Interviewer: This site on small ribosomal subunit protein bS16, from the Parcubacteria group, mixes exposed hydrophobic side chains with basic residues and hydroxyl groups. How does a 93-residue minibinder cover the greasy parts while satisfying their polar neighbours?

The target is: MLVIRLARIGRKNSPAFRLVVQEKTQAPKAAAKEILGHYNPLLKDRKDQLKIHAERVKYWLSVGAQTSNTVHNMLVETGVISAPKRRSVKSKKKATTAETEKKAEEPKKAEVKEVKTT

The starting binder is: SEYDRRMERYFRREFDAIDFLSDWTRNQIRNLIRAVGRPEEVSDSSLIMYVDVVIDVMENNGEDDEEALRLLGMLRSFFEERRRERERERRHQ

Here is the predicted structure of the unmutated complex.
Amino acid sequence: MLVIRLARIGRKNSPAFRLVVQEKTQAPKAAAKEILGHYNPLLKDRKDQLKIHAERVKYWLSVGAQTSNTVHNMLVETGVISAPKRRSVKSKKKATTAETEKKAEEPKKAEVKEVKTT
Amino acid sequence: SEYDRRMERYFRREFDAIDFLSDWTRNQIRNLIRAVGRPEEVSDSSLIMYVDVVIDVMENNGEDDEEALRLLGMLRSFFEERRRERERERRHQ
């Protein structure tokens, strides 16, 4: 089974990843069948963060390569494929209503309705 | 903002309490925490994707530390809410 994955290649203070196609059973760091692009998450301009060889990605998808939800969404955001995004987190947002009430409140979901006035 | 810097200090304390992470994962979480206090350097949409990529790569490498994944989820929620606030402000200009 072929998969399109992100492989880490960056230095500790300059993270970088390659988008690669490989067999699912290979180790993530093993040699790829092809390098399909790169991703540098901390660059300022979004257009510089993701550089993807769209035609090569489309080819491997057409021959049955699979993607994680995160890689799928990356391809949608860059316009390489036209599809709805998938959930990267498995329904925790929706299920928060039922299961989280037994879990204390995590400090933040960024709710800060503070109000400190007197 | 001062809230962002206060949240950065909060996330750093939570991060410092996690033992037994690979150096790679520690470096990614540290980069994300630094971005909490620096909202102007990288957009929140980009940071949300970075969180998702870190989680995806951890899974591919068999790294499943629950405390780290929980911290990454909290970071993701912080960036989502900050993005939502900015969108709301832009509509009211």

Designer: Mostly with helix 3, helped by helix 2. Binder Y50, V53 and V57 cover a patch around target F17, with polar contacts alongside. All structures and outcomes here are computed predictions, untested by experiment.

Interviewer: Do N60->E and N61->E together favour or disfavour binding?

Designer: Neither, in the prediction. These helix 3 asparagines lie by target P28, and as glutamates they form salt bridges to target R5 and R8, respectively. The pose shifts, and the new pairs may only repay the cost of shedding water. The starting design remains our reference, the one to beat.

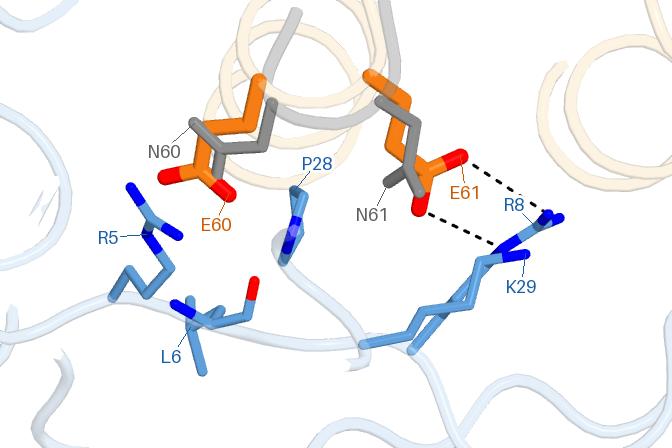
N60->E and N61->E near target R5, R8 and P28, with old side chains gray, new ones orange and target residues blue. The close-ups each come from a single predicted structure, whose polar contacts are dashed; the discussion ignores those that don't recur across predictions.

Interviewer: After N60->E with E81->R, does the binder hold more or less avidly?

Designer: Predicted binding looks unchanged. Binder E60 again turns a glancing contact with target R5 into a salt bridge, while position 81, in helix 4, has no lasting contact either way. Neither replacement is kept.

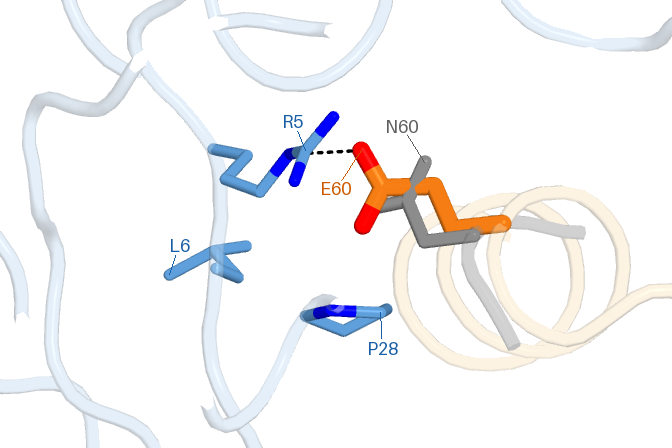
N60->E beside target R5, L6 and P28.

Interviewer: What do S46->Q and D56->S do to the strength of the complex?

Designer: They are predicted to weaken it greatly. In the reference, these helix 3 residues hydrogen-bond to target Q49 and S68, respectively. The variant cannot be placed reliably. Lengthening one side chain and shortening the other may disrupt both bonds, but I can't apportion the blame.

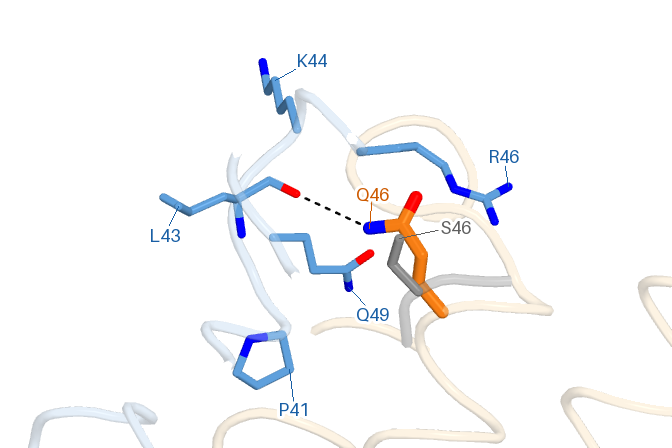
S46->Q near target P41, R46 and Q49.

Interviewer: What are Y10->F and Y50->W likely to do to binding?

Designer: Diminish it, the model suggests. Position 10, in helix 1, has no stable contact. Binder W50 keeps the tyrosine's contacts with target P15, F17, P41 and L42, but the pose moves and binder N31 leaves target L42. The larger ring may fit less comfortably, though it isn't tested alone.

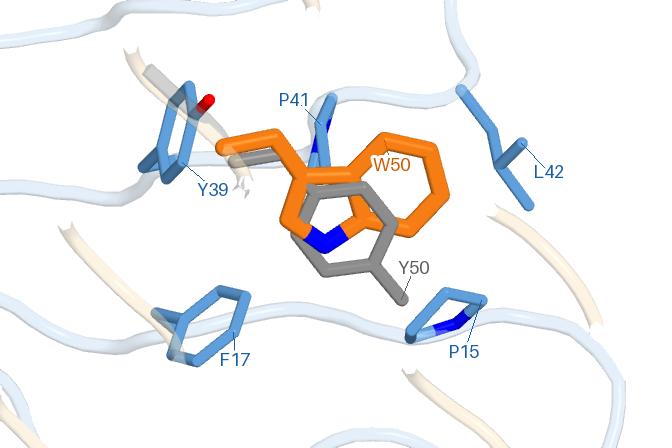
Y50->W among target P15, F17, Y39, P41 and L42.

Interviewer: Does N31->H with S77->R improve binding, or is it a liability?

Designer: It improves predicted binding, and this variant becomes the reference. In helix 2, N31 rests only on target L42, whereas H31 also reaches N13 and P15. Binder N27 gains a hydrogen bond to the target K12 backbone. The imidazole plausibly covers this loop better, although binder R77, grazing target T100 from helix 4, could contribute.

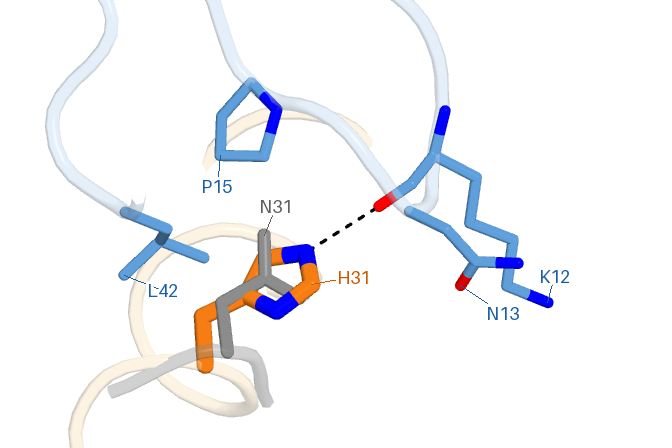
N31->H beside target K12, N13, P15 and L42.

Interviewer: Comment on whether M49->E with V57->N favours binding.

Designer: The pair is predicted to disfavour it. In helix 3, M49 lies against target Y39, M74 and E77. Glutamate hydrogen-bonds to target Y39 and pairs with R46, but sits near the negative E77. Binder N57 exchanges valine's packing on target L6, R8 and F17 for hydrogen bonds, perhaps sacrificing useful hydrophobic cover.

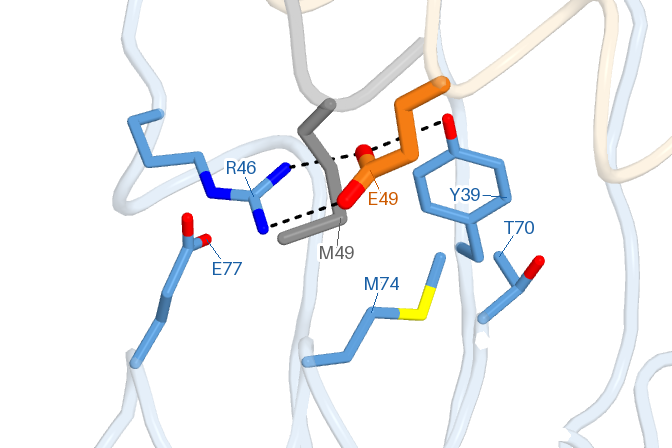
M49->E among target Y39, R46, M74 and E77.

Interviewer: With T25->V accompanying M49->E instead, is binding more or less avid?

Designer: Apparently neither, as modelled, so the reference stands. Position 25, in helix 2, makes no persistent contact. Binder E49 behaves as before, its attractions perhaps offset by repulsion and by the loss of binder Y50's backbone hydrogen bond to target Y39. That points to V57->N as the likelier problem in the previous variant.

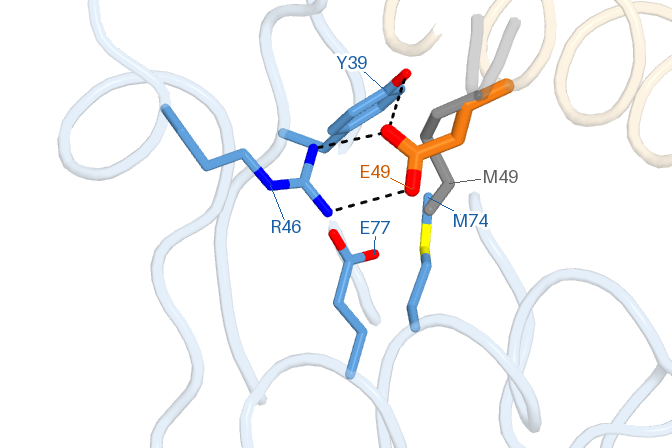
M49->E with target Y39, R46, M74 and E77.

Interviewer: How do D52->E and R77->A affect the strength of the complex?

Designer: Nothing notable is predicted, and neither is kept. Position 52, in helix 3, leaves target S88 and merely brushes T70, while binder A77 loses the faint touch on target T100. This hints that H31 matters more than R77 in the earlier gain.

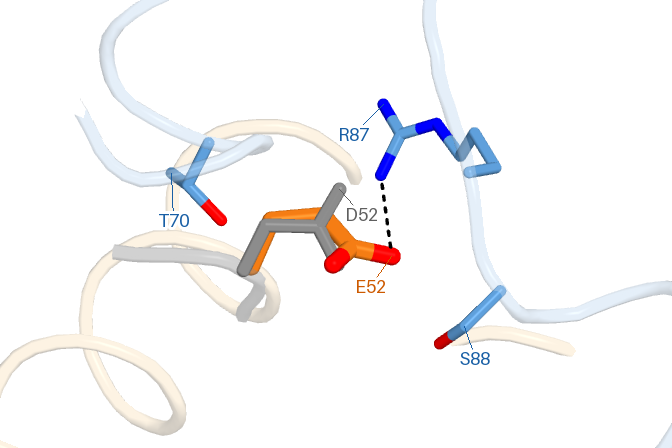
D52->E near target T70, R87 and S88.

Interviewer: What's S46->A with D52->N likely to do?

Designer: It is expected to diminish binding. Alanine cannot make serine's hydrogen bond to target Q49, binder N52 leaves target S88, and binder N27 loses its bond to target K12. Since the previous variant tolerates losing the S88 contact, I suspect the missing hydroxyl, though removing the charge at 52 could also matter.

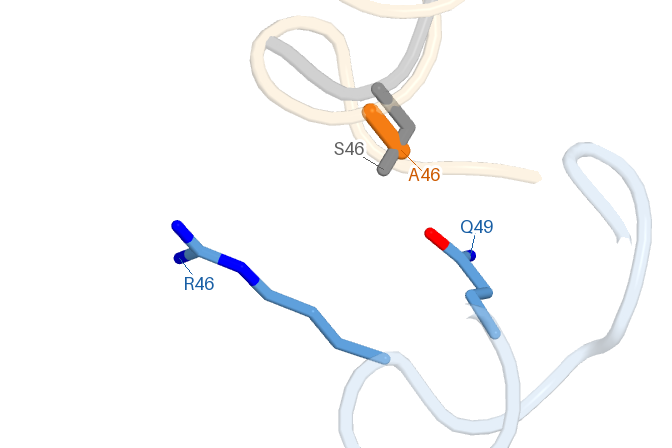
S46->A beside target R46 and Q49.

Interviewer: Is D56->Y with N61->E an improvement or a liability?

Designer: A severe liability, by prediction. Binder D56 hydrogen-bonds to target S68, whereas tyrosine lies against target L6, S68 and T70 without that bond. Binder E61 pairs with target R8, as in an earlier neutral variant, so a bulky ring in a polar spot seems the likelier cause.

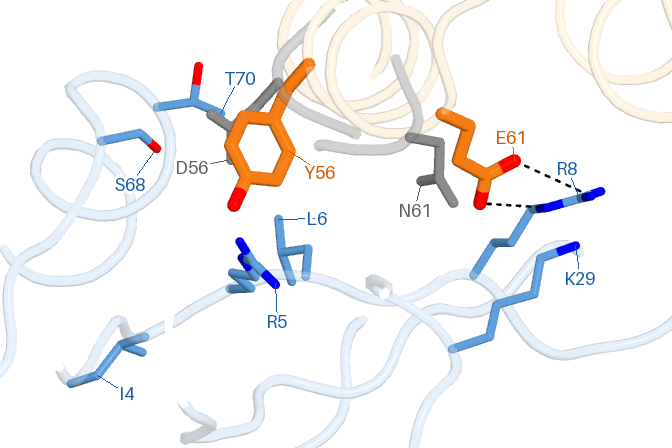
D56->Y and N61->E near target L6, R8, S68 and T70.

Interviewer: Does D56->E with E85->L favour or disfavour binding?

Designer: It strongly disfavours computed binding. Binder E56 keeps the hydrogen bond to target S68 but loses the packing on T70, and binder H31 slips off target N13. Position 85, in helix 4, has no regular partner before or after. These contacts don't explain so large a drop.

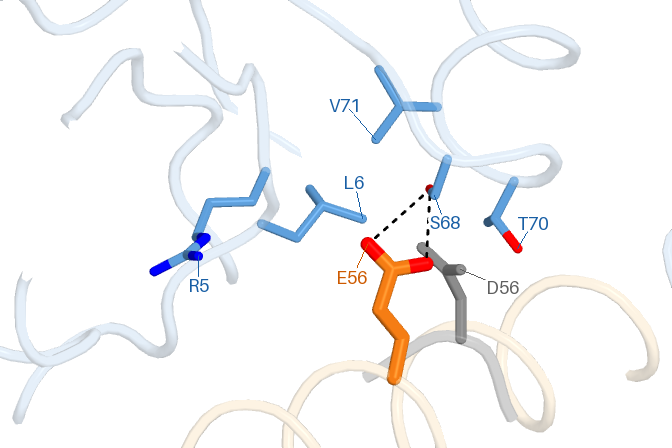
D56->E near target L6, S68, T70 and V71.

Interviewer: After S43->H and M49->K, is binding more or less avid?

Designer: It looks unchanged in the model, so the reference stays. H43, in a binder loop, settles against target R46, which serine only skims. Binder K49 trades methionine's packing for a salt bridge to target E77. Position 49 seems to tolerate either charge, perhaps because the target offers a partner for each.

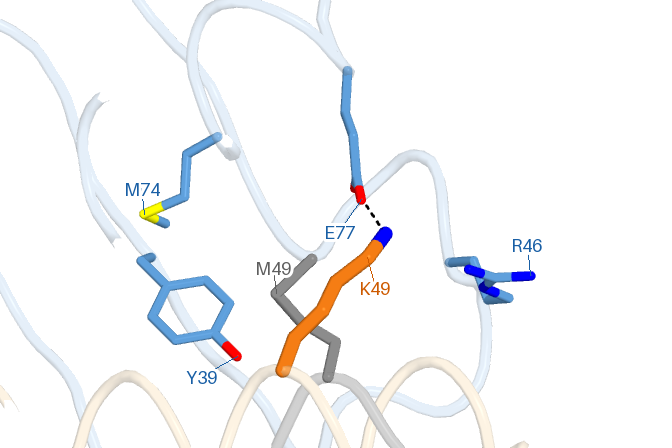
M49->K among target Y39, R46, M74 and E77.

Interviewer: What do R6->F and M49->P do to the complex?

Designer: They weaken it, according to the prediction. Helix 1 loses a salt bridge from binder R6 to target E111, and binder P49 scarcely reaches target Y39 and R46. Proline may also distort helix 3, but either replacement could be responsible.

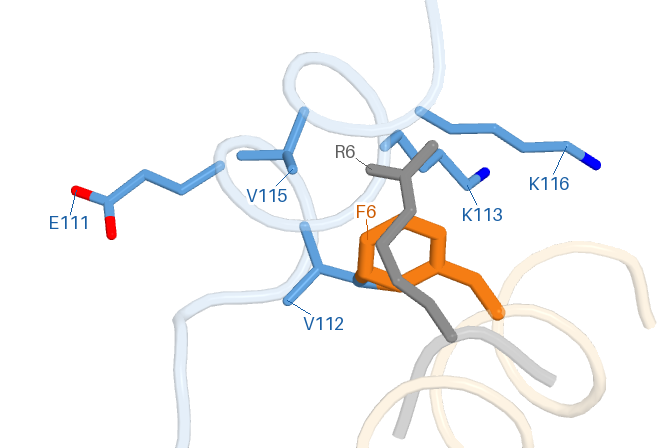
R6->F with target E111, V112 and K113.

Interviewer: What are N61->H and E81->Q likely to do?

Designer: Likely nothing, judging by the prediction. Binder H61 rests more fully on target R8 and P28 than asparagine does, and position 81 still has no steady partner. Added contact at this end of helix 3 again seems to buy little, and neither replacement is kept.

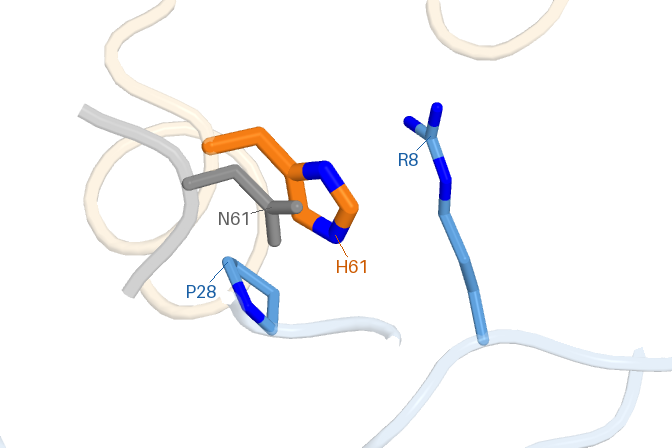
N61->H beside target R8 and P28.

Interviewer: Does combining M49->E and D56->E improve binding, or is it a liability?

Designer: It improves modelled binding, and this variant becomes the reference. Binder E49 again engages target Y39 and R46. In the shifted pose, binder E56 hydrogen-bonds to target S68 and T70 and to the backbone of N69 and T70, where aspartate bonds only to S68. Binder H31 also gains a bond to the target N13 backbone.

A carboxylate suits the start of a target helix like this one, where backbone NH groups are typically free. Neither replacement brings a gain in its other pairings, so I infer that E49 helps set a pose in which the longer E56 fits.

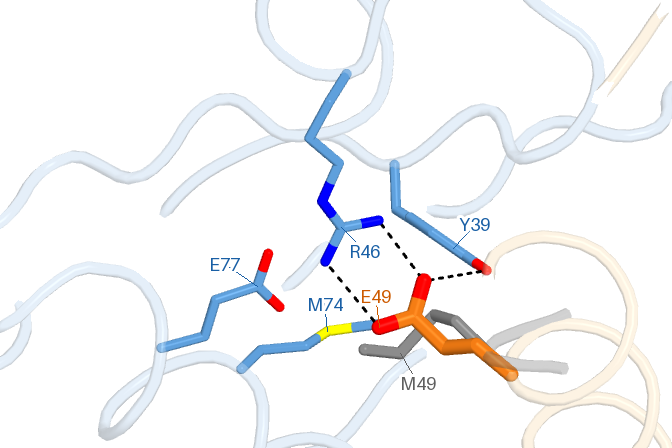
M49->E beside target Y39, R46, M74 and E77.

Interviewer: Do E56->P and N60->F favour or disfavour binding?

Designer: They heavily disfavour it in the prediction, and no dependable pose emerges. Proline removes the carboxylate behind that hydrogen-bond network and may kink helix 3. Phenylalanine replaces an asparagine resting on target P28, and its share of the damage is unknown.

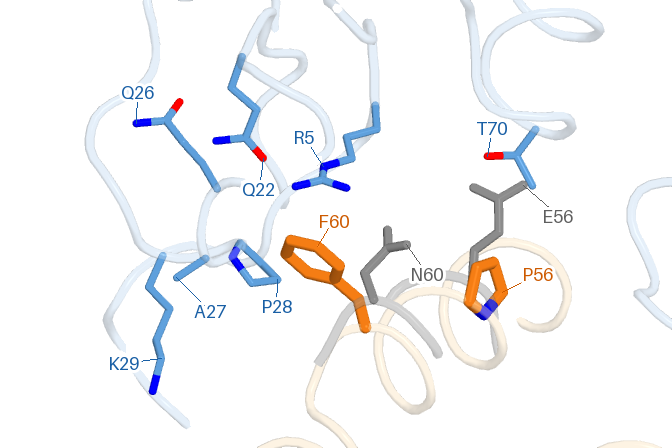
E56->P and N60->F laid onto the reference pose, near target R5, P28 and T70.

Interviewer: Which design comes out best overall?

Designer: The one carrying N31->H, S77->R, M49->E and D56->E. It is predicted to bind better than the start, with a confidently modelled interface.

Its sequence is: SEYDRRMERYFRREFDAIDFLSDWTRNQIRHLIRAVGRPEEVSDSSLIEYVDVVIEVMENNGEDDEEALRLLGMLRRFFEERRRERERERRHQ

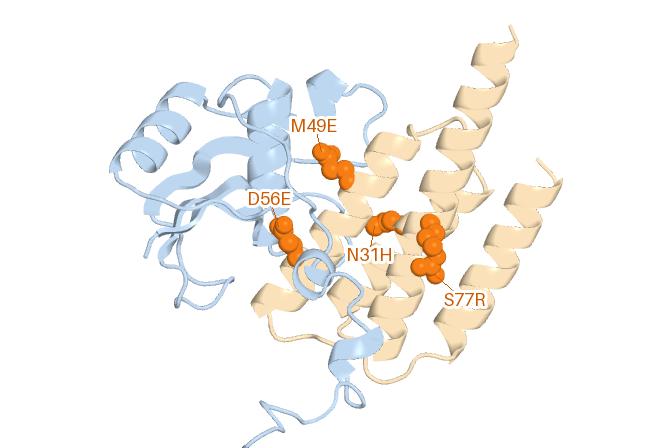
The final complex, with the target pale blue, the binder pale orange and side chains that differ from the start as orange spheres.

Interviewer: So what does this target want from a binder?

Designer: The predictions favour a hydrophobic centre, with binder W24, Y50, V53 and V57 around target F17. Beside it, they favour histidine at 31 against the target loop bearing N13 and P15, and serine at 46 bonding to target Q49. They also favour glutamates at 49 and 56 as a pair, the first reaching target Y39 and R46, the second target S68 through T70.

Extra salt bridges from binder positions 60 and 61 bring no predicted gain. Although every replacement comes paired with another, the results argue against proline in helix 3, tryptophan at 50, asparagine at 57, and giving up either the serine at 46 or the carboxylate at 56.